The target is a fructosamine kinase family protein from Gammaproteobacteria.

Target sequence: MPDWVTLFSSLRAHDIKVAMACTPQPITGGDISSAWRIDALDHQFFLKTGPVSAYDSFLAEADGLTELKQANALRIPEVLHCGVSSADSFLVLEWIDFESVSARAEEKLGEQLAQQHKCLSESFGWYRDNIIGSTPQRNQPSDDWLKFFSEFRLGFQLELAAANGYRGQLEKDGQKLLNSLAGFFENHSPEPSLLHGDLWGGNWAVADGNPVLFDPAVYYGDRETDLAMTELFGGFGDSFYVAYDRTWPLSPGFGERRLLYQLYHVLNHLNIFGVGYLQSAHRIIKQLI

Starting minibinder sequence: DEDEEEDARELLAIIEYHAKKALRKKRYSGFNSNVERVLKFFLKQFEELYEKFSHNPNMKEKIEKAIEFFRKEIKKAEDFEKERQ

Modelled complex:
Amino acid sequence: MPDWVTLFSSLRAHDIKVAMACTPQPITGGDISSAWRIDALDHQFFLKTGPVSAYDSFLAEADGLTELKQANALRIPEVLHCGVSSADSFLVLEWIDFESVSARAEEKLGEQLAQQHKCLSESFGWYRDNIIGSTPQRNQPSDDWLKFFSEFRLGFQLELAAANGYRGQLEKDGQKLLNSLAGFFENHSPEPSLLHGDLWGGNWAVADGNPVLFDPAVYYGDRETDLAMTELFGGFGDSFYVAYDRTWPLSPGFGERRLLYQLYHVLNHLNIFGVGYLQSAHRIIKQLI
Amino acid sequence: DEDEEEDARELLAIIEYHAKKALRKKRYSGFNSNVERVLKFFLKQFEELYEKFSHNPNMKEKIEKAIEFFRKEIKKAEDFEKERQ
Repeated sequence: MPDWVTLFSSLRAHDIKVAMACTPQPITGGDISSAWRIDALDHQFFLKTGPVSAYDSFLAEADGLTELKQANALRIPEVLHCGVSSADSFLVLEWIDFESVSARAEEKLGEQLAQQHKCLSESFGWYRDNIIGSTPQRNQPSDDWLKFFSEFRLGFQLELAAANGYRGQLEKDGQKLLNSLAGFFENHSPEPSLLHGDLWGGNWAVADGNPVLFDPAVYYGDRETDLAMTELFGGFGDSFYVAYDRTWPLSPGFGERRLLYQLYHVLNHLNIFGVGYLQSAHRIIKQLI
Repeated sequence: DEDEEEDARELLAIIEYHAKKALRKKRYSGFNSNVERVLKFFLKQFEELYEKFSHNPNMKEKIEKAIEFFRKEIKKAEDFEKERQ
């Protein structure tokens, strides 16, 4: 439970006018809510809270949202403040009222995501590391996508799995996959596109007829990784994929790389949730080697 | 067997994590059809697990509870949409 007295005092010191009689409204169900709606005098805002040790993670998220917003492609919640008090760290975002999704909104998402992906960097990665779920995501800049993905995506998750005790055949087959990665990229030279980094059905919505993205794990990488993630948990609507492809067609071979890119997220789930995902991760590796 | 049961338990944990995250947005932001699509995807996964494990009493009960949870949440989304009309 946050120290609301100290937290609200910090917000007011930064010109966020929290009403004196404000009762924070928890957004999530289940165990402990880390997200809140806060009624200010003239408006509402979205608040994430955590321990002081989460402050750096909130800074990374704030910078990621700022990066996405600067692309001028998709609607992104405005970052109002990121701070820490004696007891809590917190991230203050624009409150957005979501509405029902339509085929037109899915079409806009496809067009606008393709526009976001056309925002290129000089290199793959990002200026700082961030977090995906609760796992470190390494973003050291690189000119070589195969090396970057091998070392800082797939290889990182395999190393973390070994450190968490998932050694033996998974580790051996994972190494075989790492050694054979070049084959997936023979006729594919991706550009360093601005990615959402965690784009599944729970991390986008619609407001005022327009798509909104949130909860990113940004970096510059192969745009195909964002598309692979959209398919992992039930897919997006057909209007999304048609509009994306119309705006920036995918290269031949995405179907083969899709499973490889999904494996990063499946290994991340292994490392967050534990041994029950081991057979699923290993099955995917065996399909790829 | 025990390996299949262990896999199912961990899959349940992953699904519950994502479902809680998706439902966070629904409760305060109204119904969202991409959340419904995610819930239906997971419901289908649990229905497939039920066919595999209906002979295992421990797994059967857990899978049935998960199916009931997702059906209730999908129905809440449908009822919310009717109230908006």

All structures and outcomes here are computed rather than measured, so every statement about binding is a prediction drawn from a modeled interface.

## Step 1: positions 28 and 37

What does Y28→M/R37→N do to the starting binder, where loop residue Y28 rests on target W95, and R37 in helix 2 forms a salt bridge with target E106 and lies against F236?

The pair is predicted to destabilize the complex, and no reliable binding arrangement emerges. Asparagine is short and uncharged, so losing the salt bridge may matter, but so may losing the aromatic ring at 28.

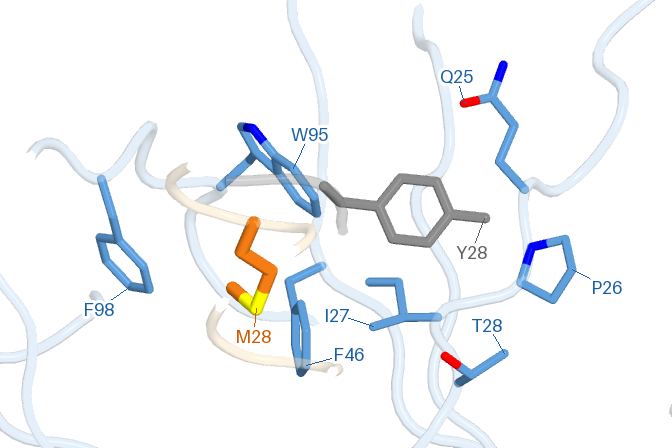
Y28→M near target W95 and F98, with the old side chain gray, the new one orange and target residues blue. Each close-up shows one of several predicted models, with close polar atoms joined by dashes; some don't hold up in repeat predictions, and the text doesn't count them.

## Step 2: positions 18 and 24

In helix 1, H18 touches target F233 and hydrogen-bonds to H269, while R24 meets target I27, T28 and D215. How does H18→Y/R24→M fare?

Predicted stability is about the same, so the starting design stays. Y18 keeps histidine's contacts and also reaches target W200, whereas M24 retains only T28. Extra aromatic packing may offset the lost salt bridge to D215.

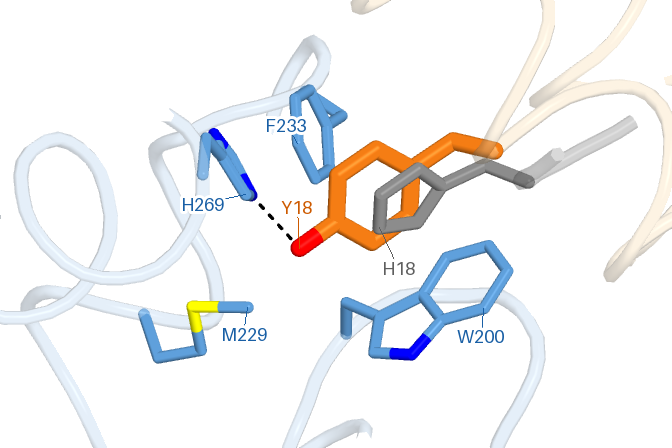
H18→Y among target W200, F233 and H269.

## Step 3: positions 27 and 38

What follows from R27→V/V38→F, given that loop residue R27 grazes target I27 and G29, and V38 in helix 2 sits against target W200 and G201?

This step is predicted to destabilize the complex, leaving the binder's placement uncertain. Phenylalanine may be too large for a spot so near the target's backbone, though the loop substitution could contribute.

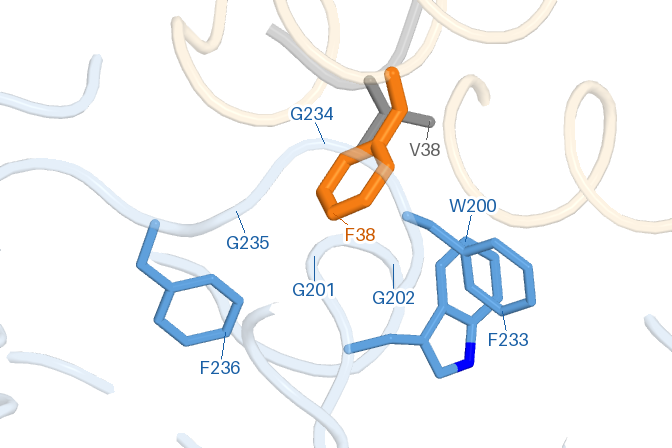
V38→F beside target W200, G201 and F233.

## Step 4: positions 41 and 84

F41 in helix 2 lies on target F233 and G234, and R84 in helix 3 hydrogen-bonds to target S100. What is the effect of F41→Y/R84→F?

Destabilization is predicted, with no dependable model of the complex. The added hydroxyl may suit a nonpolar patch poorly, and phenylalanine cannot supply arginine's hydrogen bond.

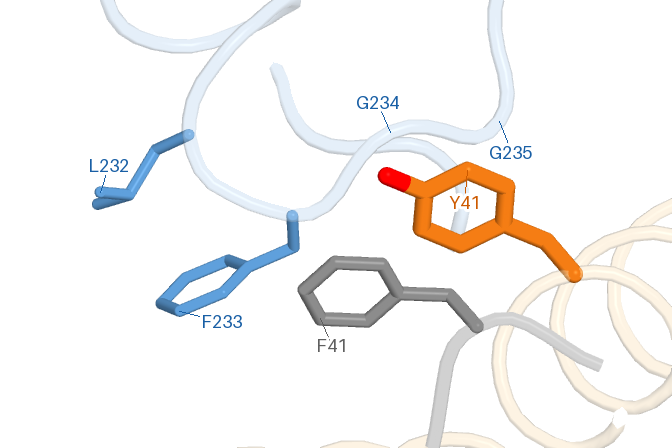
F41→Y next to target L232, F233 and G234.

## Step 5: positions 34, 37 and 41

Along helix 2, N34 hydrogen-bonds to the backbone of target G201 and W204, R37 pairs with target E106, and F41 covers target F233. What comes of N34→T/R37→N/F41→T?

Together they are predicted to destabilize the complex, and the binder finds no convincing position. An amide, a charge and a ring change on the same helical face, so the cause cannot be narrowed to one.

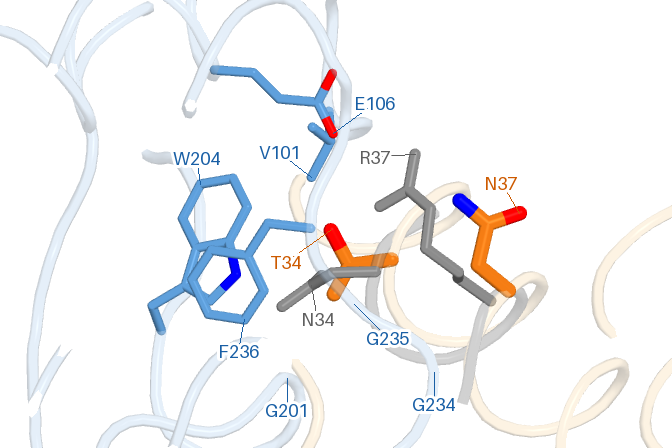
N34→T/R37→N laid onto the earlier design's pose, near target E106, G201 and W204.

## Step 6: positions 7 and 27

D7 in helix 1 just brushes target G276, and R27 does the same to target I27 and G29. How does the binder respond to D7→H/R27→A?

Little changes in predicted stability, and neither substitution is kept. The binder shifts, H7 has no consistent partner, and A27 skims target I27 and T28. The original side chains probably contribute little here.

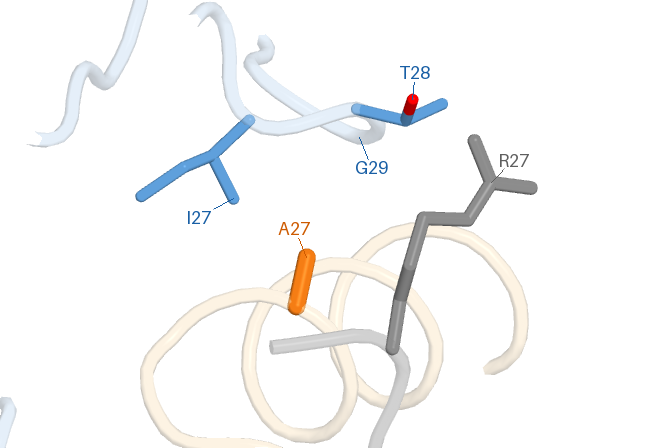
R27→A near target I27, T28 and G29.

## Step 7: positions 14 and 25

What about I14→G/K25→R in helix 1, where I14 leans on target F273 and Y277, and K25 lies along target F98 and F214 and forms a salt bridge with D215?

The combination is predicted to stabilize the complex and becomes the best design so far. R25 keeps lysine's contacts and adds target F46, plausibly because its broad, flat end suits aromatic neighbors. G14 hardly touches the target, but binder E10 now meets target F273 and G274, and binder L11 makes a backbone hydrogen bond to Y277. Removing bulk may let the helix settle closer, although neither substitution is tested alone.

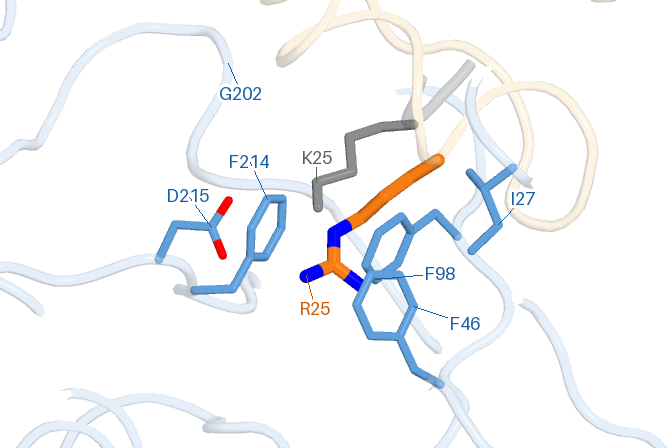
K25→R among target F46, F98, F214 and D215.

## Step 8: positions 37 and 41

On this new background, what does R37→Q/F41→M bring, replacing the residues that meet target E106 and F236, and target F233 and G234, respectively?

It is predicted to destabilize the complex severely, and no trustworthy arrangement is found. Glutamine is polar but uncharged, and methionine nonpolar but ringless, which suggests that the charge, the ring or both matter.

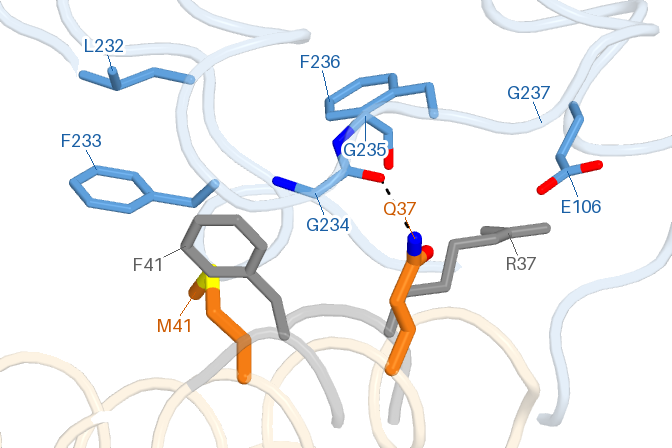
R37→Q/F41→M near target E106, F233 and F236.

## Step 9: positions 31 and 38

Loop residue F31 skims target E99 and S100, while V38 contacts target W200 and G201. Where does F31→M/V38→A lead?

The complex is predicted to be about as stable as the best design so far, which stays. M31 remains peripheral, A38 still touches W200, and binder F42 now reaches that ring too. A smaller residue seems tolerable at 38, perhaps because its neighbor compensates.

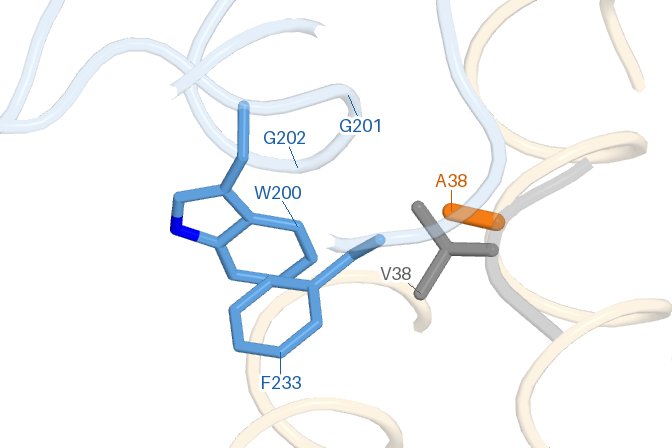
V38→A beside target W200 and G201.

## Step 10: positions 22 and 33

What happens with A22→M/S33→V, when A22 in helix 1 sits on target W200 and S33 in helix 2 lightly touches target V101 and E106?

The substitutions are predicted to destabilize the complex. M22 reaches both W200 and G201, and V33 only grazes V101. Binder V38 loses target W200 and binder R25 loses target F98, so methionine may gain its contact by crowding out others.

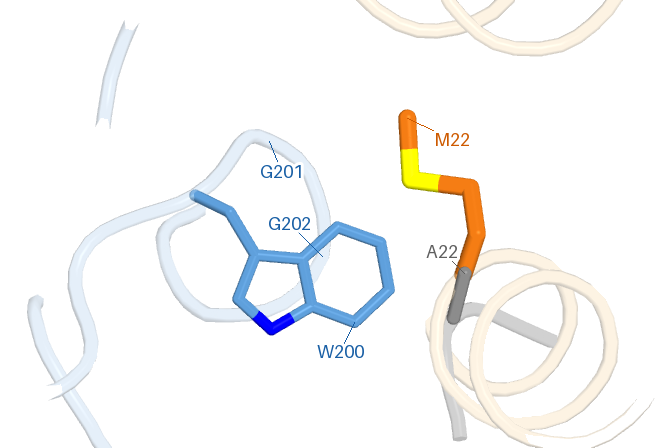
A22→M against target W200, G201 and G202.

## Step 11: positions 6, 10 and 31

In helix 1, E6 has no regular partner, whereas E10 rests on target F273 and G274 and hydrogen-bonds to the backbone of V275 and G276. With F31 skimming target E99 and S100, how does E6→Q/E10→I/F31→T turn out?

A large destabilization is predicted, and the binder cannot be placed reliably. Isoleucine's side chain cannot hydrogen-bond, making position 10 a plausible but unproven cause.

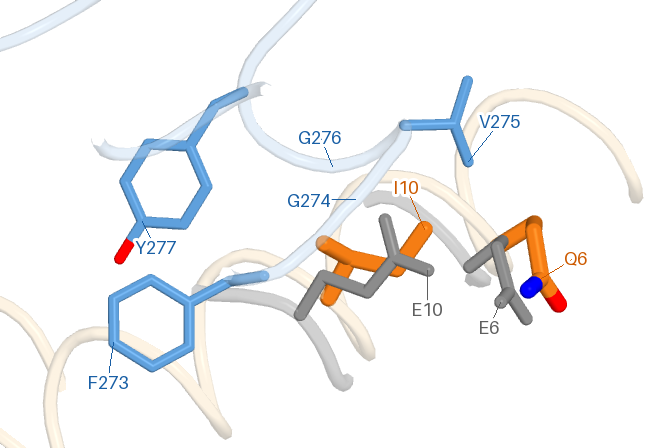
E6→Q/E10→I laid onto the earlier design's pose, near target F273 to Y277.

## Step 12: positions 10, 17 and 81

What results from E10→M/Y17→L/E81→P, with E10 bonded to the target backbone, Y17 in helix 1 against target F273, and E81 in helix 3 grazing target S100?

These are predicted to destabilize the complex strongly, leaving no credible bound model. Methionine gives up the polar end, leucine removes an aromatic ring, and proline may disrupt helix 3. Any could be responsible.

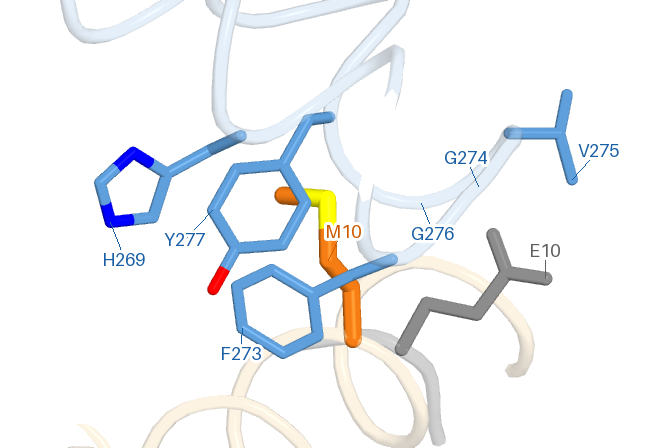
E10→M laid onto the earlier design's pose, beside target F273 to Y277.

## Step 13: positions 10 and 81

With E10 still against target F273 to G276 and E81 at the edge of target S100, what does E10→S/E81→K do?

It is predicted to stabilize the complex greatly, giving a new best design so far. S10 nestles against G274 and hydrogen-bonds to the G276 backbone, while K81 makes no lasting contact. A small hydroxyl may fit this glycine-rich stretch better than a long carboxylate, though the charge reversal at 81 could also help.

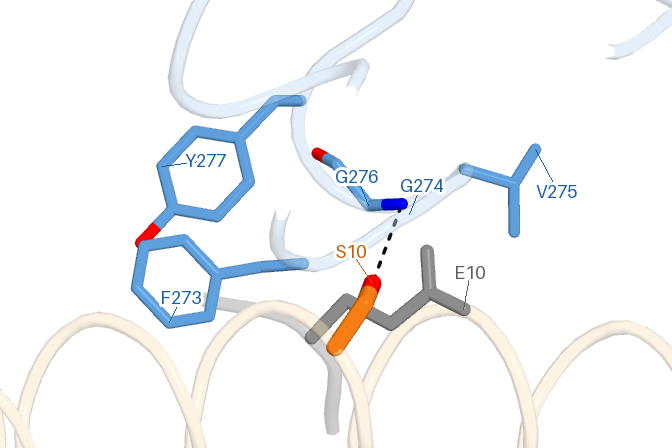
E10→S beside target G274, V275 and G276.

## Step 14: positions 18 and 34

H18 now contacts target W200, F233 and H269, and N34 touches target V101 and W204 and hydrogen-bonds to the G201 backbone. What difference does H18→Y/N34→S make?

Predicted stability hardly moves, and the pair is set aside. Y18 adds target F273, while S34 hydrogen-bonds to W204 but loses V101 and G201. The gains and losses may cancel.

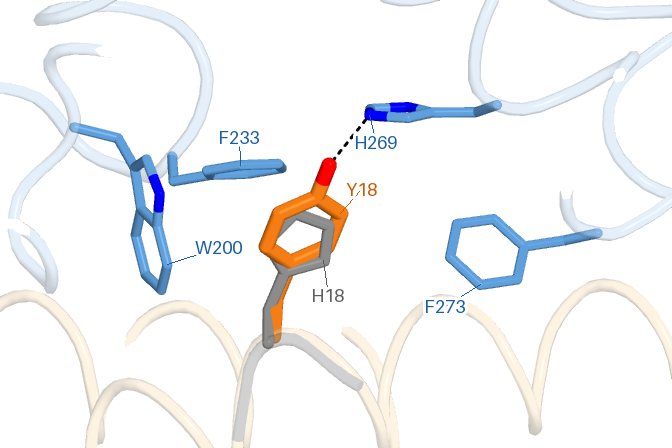
H18→Y among target W200, F233, H269 and F273.

## Step 15: positions 7, 18 and 32

How does D7→I/H18→Y/N32→S compare, given that D7 now rests on target G276, H18 on target W200, F233 and H269, and loop residue N32 on target S100?

The trio is predicted to stabilize the complex and is carried forward. I7 finds a nonpolar partner in target V275, Y18 keeps histidine's contacts, and S32 meets target V101. Binder S10 gains a hydrogen bond to the target G274 backbone, and R25 one to target N203, while R24 loses its salt bridge. Earlier pairs containing Y18 were neutral, so I7 or S32 may be important, but neither is isolated.

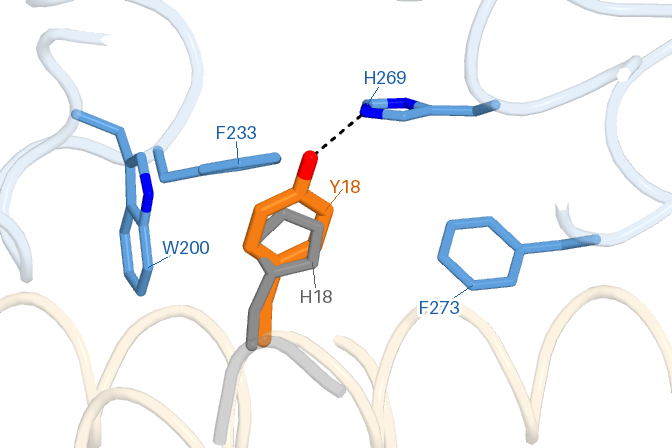
H18→Y near target W200, F233, H269 and F273.

## Step 16: positions 10 and 25

S10 hydrogen-bonds along the target backbone from F273 to G276. R25 lies on target F98 and F214 and makes polar links to G202, N203 and D215. What does S10→Y/R25→Y yield?

The change is predicted to destabilize the complex sharply. Y10 touches target F273 to V275 and Y25 keeps F98 and F214, but the hydrogen bonds and salt bridge at these positions disappear. Packing alone apparently cannot replace them.

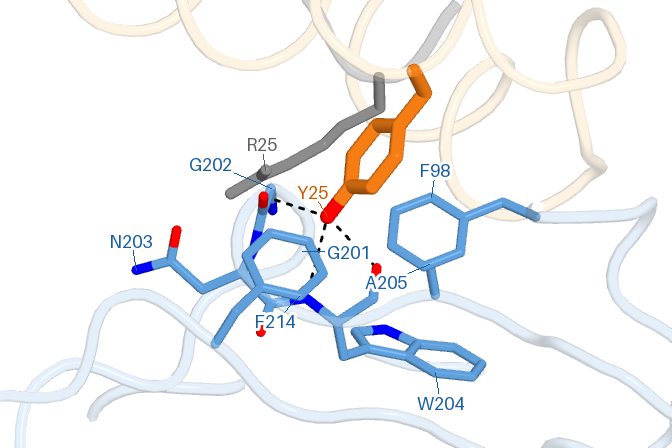
R25→Y near target F98, N203 and F214.

## Step 17: positions 11 and 84

L11 in helix 1 lies against target G276 and Y277, and R84 by now has no stable partner. What is the outcome of L11→I/R84→E?

Stability is predicted to be essentially unchanged, so the best design so far stands. I11 keeps G276 and makes a backbone hydrogen bond to Y277, and E84 hydrogen-bonds to target S100. Binder R25 loses its bond to target N203, perhaps offsetting these gains.

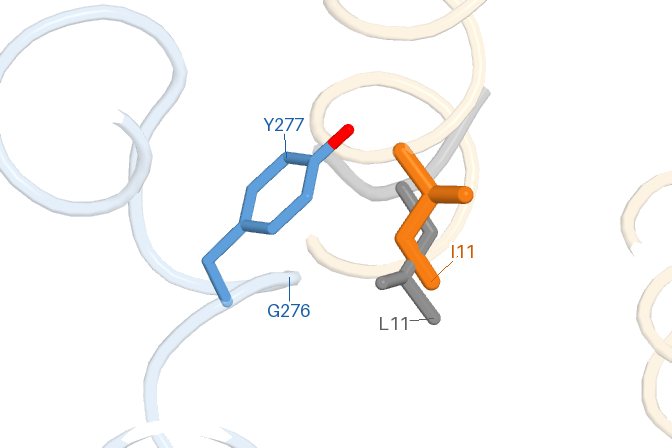
L11→I beside target G276 and Y277.

## The resulting design

The best design overall comes from step 15 and carries D7→I/E10→S/I14→G/H18→Y/K25→R/N32→S/E81→K. Its interface is modeled with confidence, and its complex is predicted to be far more stable than the starting one.

Final sequence: DEDEEEIARSLLAGIEYYAKKALRRKRYSGFSSNVERVLKFFLKQFEELYEKFSHNPNMKEKIEKAIEFFRKEIKKAEDFKKERQ

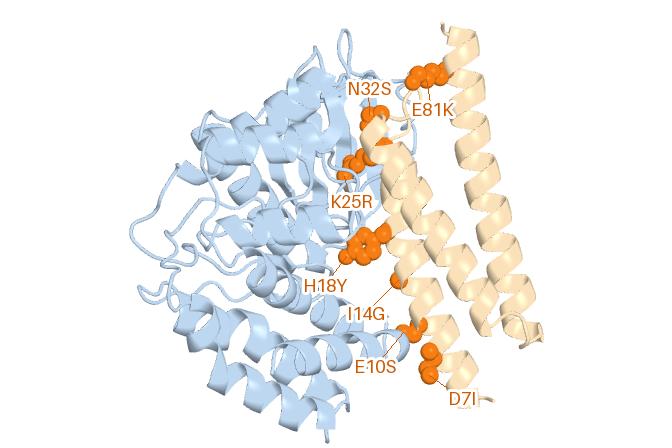
The whole final complex, with the target pale blue, the binder pale orange and side chains that differ from the start as orange spheres.

## What the predictions favor

Binder helices 1 and 2 carry most of the interface. Against target F273 to Y277, the predictions favor a small hydrogen-bonding residue at 10, nonpolar neighbors at 7 and 11, little bulk at 14 and an aromatic ring at 17. Around target W200, F233 and H269, they favor tyrosine or histidine at 18, small side chains at 22 and 38, and phenylalanine at 41 and 42.

Polar contacts complete the fit. Binder R25 combines aromatic packing with a salt bridge to target D215, R37 pairs with target E106, and N34 bonds to the target backbone, though serine seems tolerable at 34.

Variants that put a bulky or nonpolar residue at 10, enlarge 22 or 38, remove the charge at 25 or 37, or replace F41 are all predicted to bind less well. Because substitutions always come in groups, these preferences are inferences rather than isolated effects.